User: The target is carbon monoxide dehydrogenase subunit G: MNLESPKVAVDKSAEDTFNFLSDVKNFEKLMPENISKFEVLDTDKFLFALKGMPEIVLKKKEATPNSKIVLGAAGGKLDFSLTADITEIEPNKSEVKLNFSGEFNAMMAMMIKGPINKFLETLATNMPASV

The starting binder is a nanobody: QWQLVESGGGLVQAGGSLRLSCTASGFTFRLPVMGWYRQTAGNEREWVAFISYGGRTKYADSVKGRFTISRDNAKNTVYLQMNSLKPEDTAVYYCAALADLSGGEIHWGQGTPVTVSS

Folding the sequences together gives this model.
Amino acid sequence: MNLESPKVAVDKSAEDTFNFLSDVKNFEKLMPENISKFEVLDTDKFLFALKGMPEIVLKKKEATPNSKIVLGAAGGKLDFSLTADITEIEPNKSEVKLNFSGEFNAMMAMMIKGPINKFLETLATNMPASV
Amino acid sequence: QWQLVESGGGLVQAGGSLRLSCTASGFTFRLPVMGWYRQTAGNEREWVAFISYGGRTKYADSVKGRFTISRDNAKNTVYLQMNSLKPEDTAVYYCAALADLSGGEIHWGQGTPVTVSS
């Protein structure tokens, strides 16, 4: 299963945008209003929960400077990733797209597709005001 | 000790109806999703219909408009009302439950055969 956010323009360089997304504390600023919990667990790891949903732990898995950050599920039985792709448009303007990727059985995939699409959209649309 | 027990399968003529039931027992938490799969000989199990704890439903295109899934949360029971049955609906029908959102593991019943004769 692969789901994408809209592309969003950020009035910051690719480097500044990358540095913002590289600090896991900053993901709290991007979270939807229905978040019930957010907790930084380590320099590369945070926990969050949307209202009515299980807790999820994400850990930075890899990064390509100024262009890509990959967060992966940490612990639990689920295996998925959240990728931020950053493209420099101008020296002080960048574009970001989020991608959610994972393998889920049909029962799980049908249940989570809507909520994840909404989540990706919210993270992306909050980014221009927060970066 | 945790199990899914199906009933209601059998032989029926094309155009007929059957109602399948499945009760879950021996678990310690609510089941966020219950549903039905079916399987013909030599093929993989295919999903038929799912229902969430809150009542949201999903149907395979091949059964839309003919099958109705429902659940009774107090009894931990899921039902499949199968109307306007066709010979191609002939399969073993399996009750399925998603026990845990974080794990995603599907739990299966033993299966109940349904034969639709022309």

How does it sit on the target?

Reply: It has no reliably predicted pose. Structures here are computed, not measured, and each verdict on binding is a prediction from scoring a modelled interface. Residues are numbered sequentially along each chain, not by an antibody scheme. Each step modifies the baseline, the best design so far.

User: What do S52T in CDR2 and I106E in CDR3 do?

Reply: The variant scores below the starting design. It adds a methyl group to one loop and a negative charge to the other, but neither design has a dependable pose, so contacts cannot explain the decline.

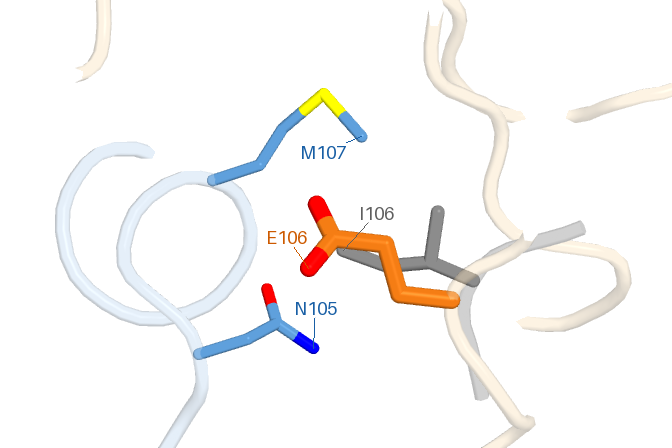
I106E near target N105 and M107, with the old side chain gray, the new one orange and target residues blue. Each close-up shows one of several predicted models, with close polar atoms joined by dashes; the description keeps to bonds found in a majority of the models.

User: What about P32L in CDR1, with D100E and L101Y in CDR3?

Reply: The calculation disfavors them. Proline gives way to a more flexible residue, an acid lengthens and a leucine turns aromatic. The placement remains uncertain, as does the cause.

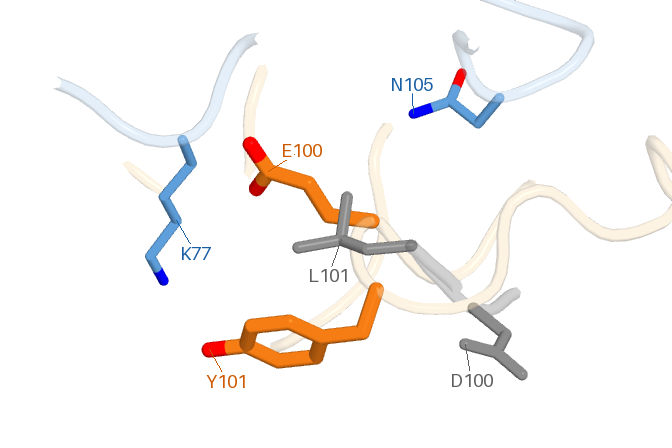
L101Y and D100E near target K77 and N105, with the old binder overlaid on the new pose.

User: And D100L with G104F?

Reply: Predicted binding is about unchanged. Two extra hydrophobic side chains in CDR3 do not settle the pose, and the starting design remains the baseline.

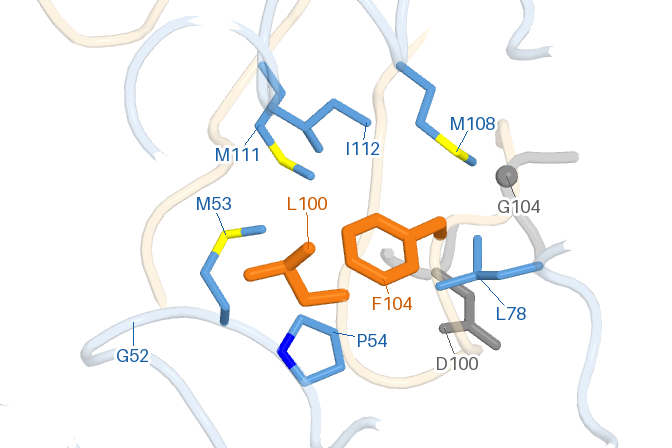
G104F and D100L with target G52, M53, P54, L78, M108, M111 and I112.

User: How do F29S, P32L and S52T fare?

Reply: This design is predicted to bind far more tightly, and all three substitutions carry forward. A well-defined pose appears against a methionine-rich target helix. Binder T52 rests against target M110 and M111, binder L32 grazes M111, and binder S29 makes no consistent contact.

Threonine's methyl group and leucine's nonpolar side chain plausibly suit these methionines. However, P32L and S52T each appear in an earlier disfavored variant, so the combination may matter, and none of the three earns the credit alone.

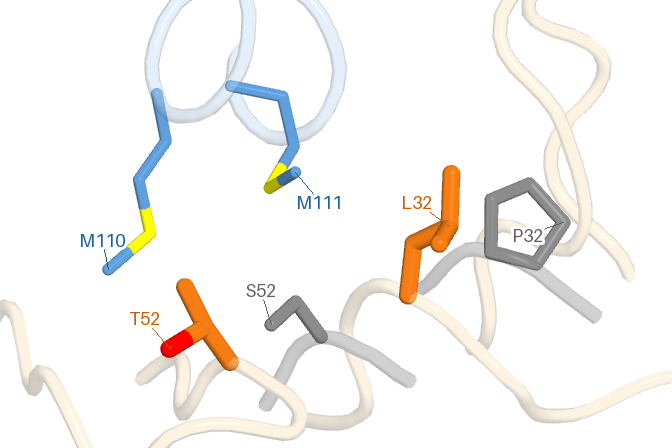
S52T and P32L beside target M110 and M111.

User: What happens with F50L in CDR2 and G103T in CDR3?

Reply: The pair scores above the baseline, and both are kept. Binder L50 meets target A106, M107 and M110, just as phenylalanine does, while T103, like glycine, only brushes target K77 and L78. Binder S102 gains contact with target P54, and binder L101 loses target M53. The smaller leucine may fit the helix more comfortably, though the adjustment in CDR3 could equally be responsible.

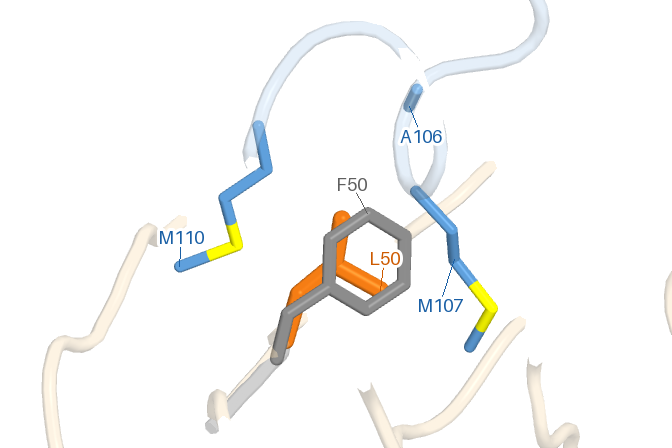
F50L beside target A106, M107 and M110.

User: What about L101G, T103G and I106L, all in CDR3?

Reply: The result is expected to be a much weaker binder. Binder L101 lies against target P54, M108 and M111, whereas glycine holds no lasting contact, and binder S102 also loses P54. Position 103 stays peripheral, and binder L106 keeps isoleucine's partners, target N105 and M107.

Binder A96 gains packing with target M107, and binder E105 forms a salt bridge to target K77. These apparently cannot make up for the missing hydrophobic contacts.

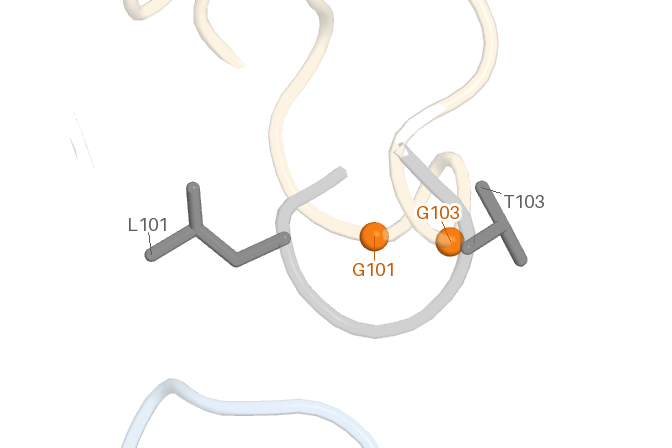
L101G and T103G, with the old binder overlaid on the new pose and no target residue near enough to draw.

User: And V33P in CDR1 with L50F?

Reply: They score far below the baseline. Binder V33 touches target M107 and M111, but proline keeps only M111, and F50 lacks leucine's contact with target A106. Binder L32, T52 and I106 also lose packing against the helix. Proline's constrained backbone and the bulkier ring may together disturb the fit of all three loops.

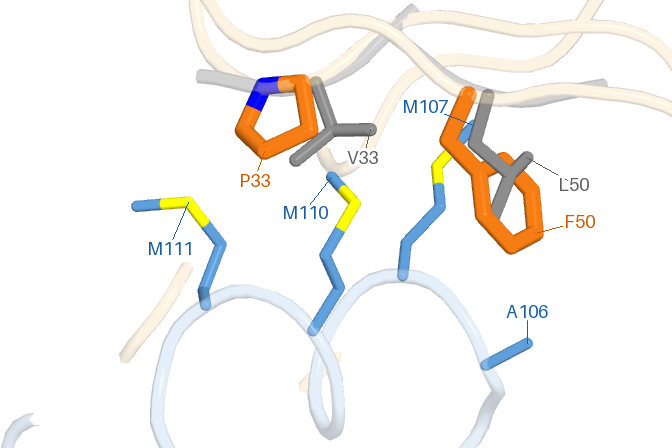
L50F and V33P with target A106, M107, M110 and M111.

User: What do V33I, L101R and I106E give?

Reply: The calculation strongly disfavors them, and no reliable pose remains. In the baseline, binder L101 and I106 both contact target methionines, so charges there are probably costly to bury. The larger I33 might also crowd target M107 and M111.

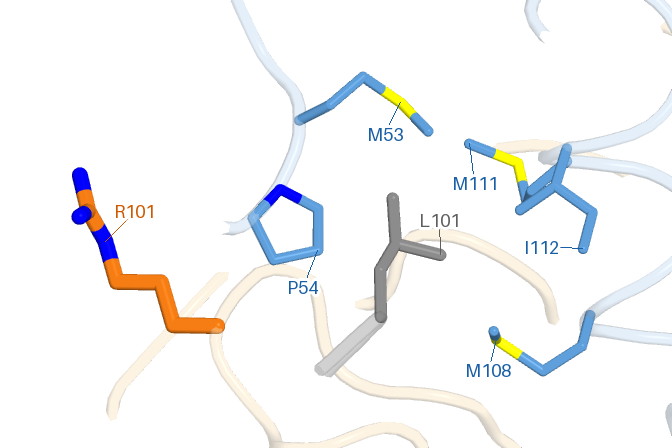
L101R overlaid on the baseline pose, with target M53, P54, M108, M111 and I112.

User: How about L50M and R56M in CDR2, with L98E in CDR3?

Reply: This variant is predicted to bind much more weakly. The pose shifts, and binder position 50 trades target A106 for M111. Binder R56's hydrogen bond to the target M110 backbone gives way to methionine packing against target M53, M111 and P115.

Binder L98 lies against target M107 and M108, whereas glutamate touches N105 and M107 and hydrogen-bonds to the backbone of target A106, M107 and M108. Those bonds may not repay the cost of stripping water from a charge.

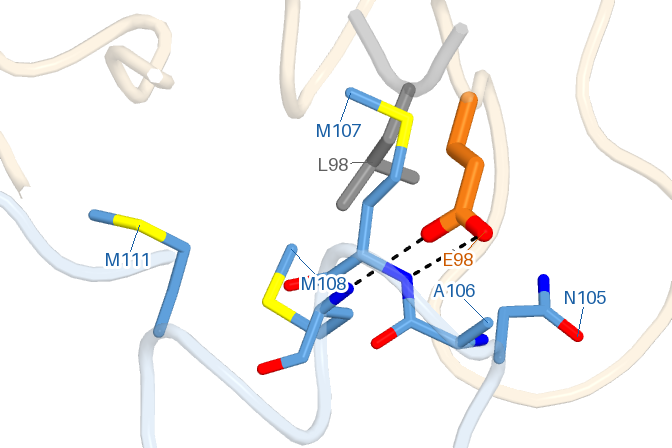
L98E with target N105, A106, M107, M108 and M111.

User: What follows from L98Y and S102I?

Reply: A much weaker binder is expected. Binder Y98 keeps target M107 and M108 and adds M111, but I102 only skims target P54 and K77. Binder L101 loses P54 and M108, and binder G104 loses its backbone hydrogen bond to target N105. The added bulk seems to displace neighboring parts of CDR3.

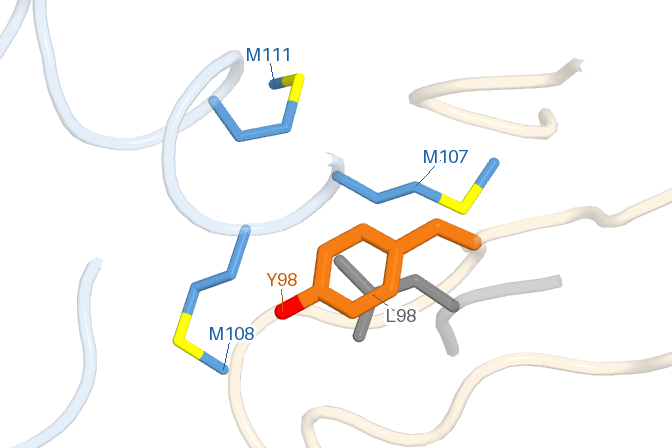
L98Y beside target M107, M108 and M111.

User: And L101A with I106L?

Reply: This step scores far below the baseline. Binder A101 reaches target M108 but not P54 or M111. Binder L106 retains target N105 and M107, while binder A96 and T103 gain packing with target M107 and K77, respectively. Shortening residue 101 is the likelier cause, although I106L also accompanies L101G and cannot be cleared.

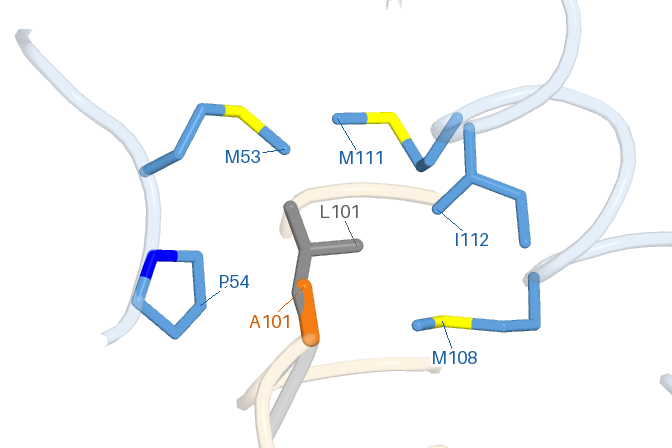
L101A with target M53, P54, M108, M111 and I112.

User: What about L32V and G35M in CDR1, plus L98Y?

Reply: They are heavily disfavored by the calculation, and the pose becomes uncertain. In the baseline, binder L32 rests on target M111, while G35 and L98 both border target M107. Enlarging both may leave that methionine too little room.

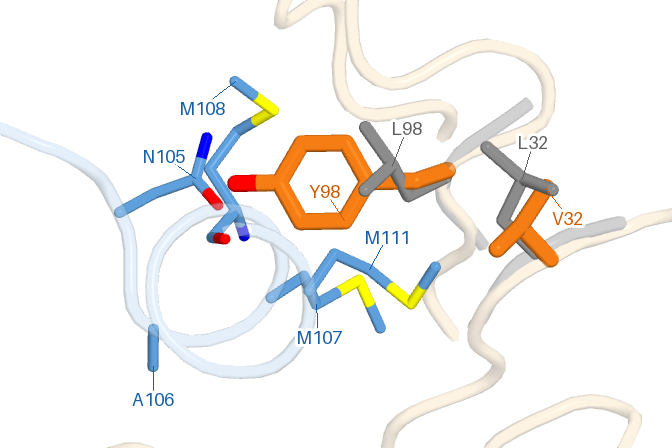
L98Y and L32V overlaid on the baseline pose, with target N105, A106, M107, M108 and M111.

User: How do L50F, L98I and L101T compare?

Reply: Predicted binding is far weaker, with no trustworthy placement. The three binder leucines together cover target P54 and much of the helix. A ring at one position and branching near the backbone at the others may spoil that fit, but their effects cannot be separated.

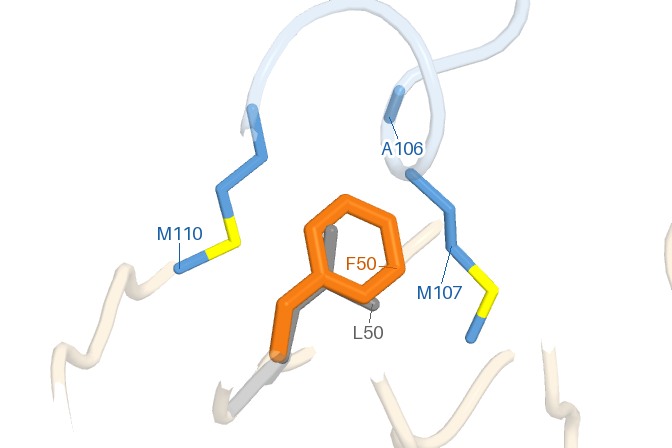
L50F overlaid on the baseline pose, with target A106, M107 and M110.

User: What do L50I and, in CDR3, A96M do?

Reply: The pair scores far below the baseline and has no settled pose. Binder L50 sits against target M107, which binder A96 just reaches. A long methionine could crowd that spot, and isoleucine may not reproduce leucine's fit despite its equal size.

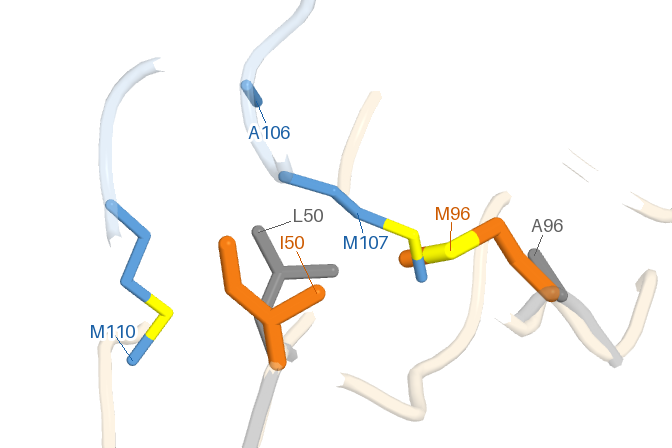
L50I and A96M overlaid on the baseline pose, with target A106, M107 and M110.

User: And R56Q with L101W?

Reply: This design is expected to bind much more weakly. Binder Q56 touches target M110 without arginine's hydrogen bond to its backbone. Binder W101 keeps target P54 and M111 and adds M53 and I112, but gives up M108. Either the missing bond or the ring's bulk could outweigh the wider reach.

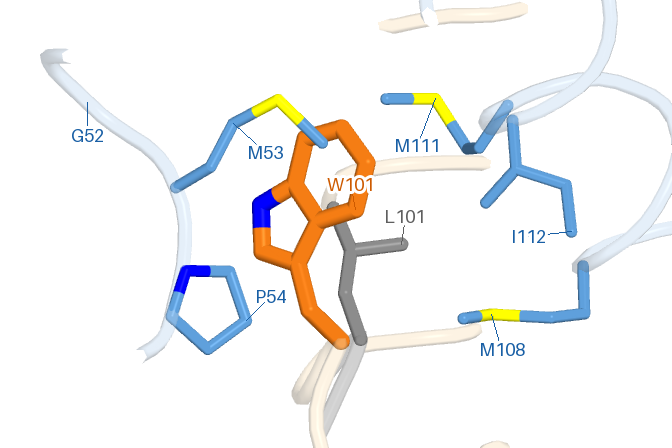
L101W with target G52, M53, P54, M108, M111 and I112.

User: What happens with L50F, T52P and T103G?

Reply: The calculation strongly disfavors them. All three positions keep their target partners, yet binder L32 loses target M111, S102 loses target P54, and R56 loses its hydrogen bond. Binder V33 gains target M110, and L101 regains target M53. This step reverses the favored F50L and G103T pair, and proline may additionally distort CDR2.

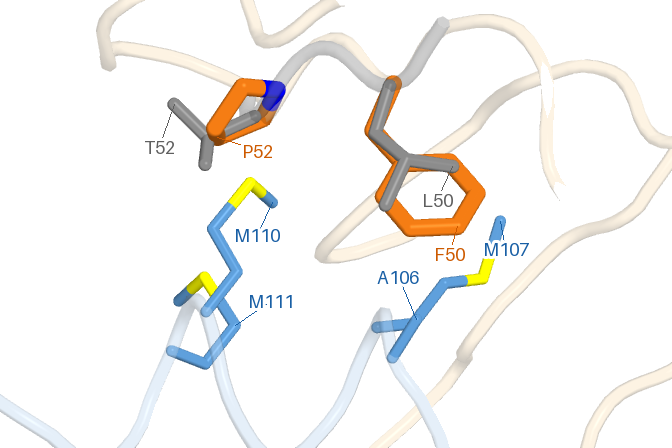
L50F and T52P with target A106, M107, M110 and M111.

User: How about V33G with L98I?

Reply: The variant scores below the baseline. Binder G33 only grazes target M107 and M111, while I98 keeps leucine's partners and adds M111. Binder framework residues Y37 and W47 gain helix contacts, but L32, L50 and T52 lose some. The new contacts may only partly compensate for removing valine's side chain.

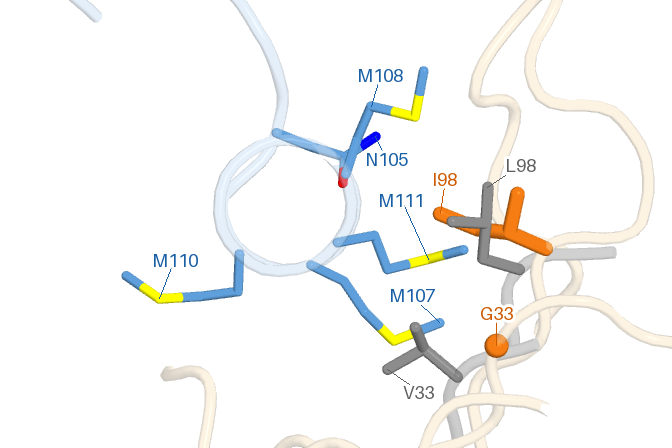
L98I and V33G with target N105, M107, M108, M110 and M111.

User: Which design comes out best overall?

Reply: The one carrying F29S, P32L, F50L, S52T and G103T, which has a confidently modelled interface and is predicted to bind far more tightly than the start: QWQLVESGGGLVQAGGSLRLSCTASGFTSRLLVMGWYRQTAGNEREWVALITYGGRTKYADSVKGRFTISRDNAKNTVYLQMNSLKPEDTAVYYCAALADLSTGEIHWGQGTPVTVSS

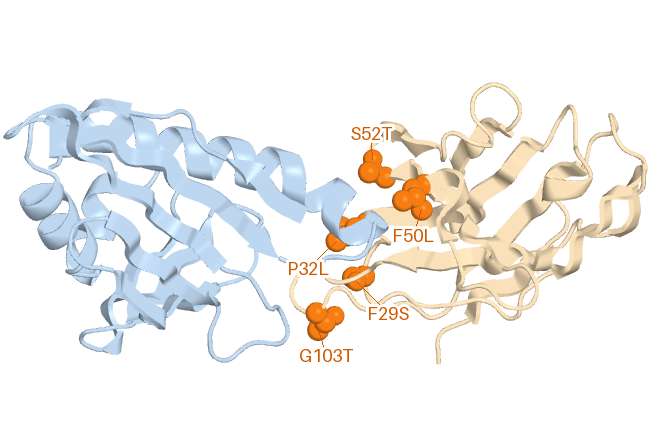
The final complex, with the target pale blue, the binder pale orange and side chains that differ from the start as orange spheres.

User: What does this target want from a binder?

Reply: The predictions favor medium-sized, mostly nonpolar side chains around target A106, M107, M108, M110 and M111. Binder L32, V33, L50, T52, L98, L101 and I106 supply that surface, supported by W47 and K58, while L101 and S102 cover target P54. Hydrogen bonds join binder R56 to the target M110 backbone, and the binder G104 backbone to target N105.

The calculation disfavors variants that put charge at binder positions 98, 101 or 106, shrink 33 or 101, place proline at 33 or 52, or replace R56. It also disfavors those with aromatic rings at 50, 98 or 101, or methionine at 35 or 96. Every step combines substitutions, so these preferences are inferences, but together they suggest that a close hydrophobic fit matters more than added bulk.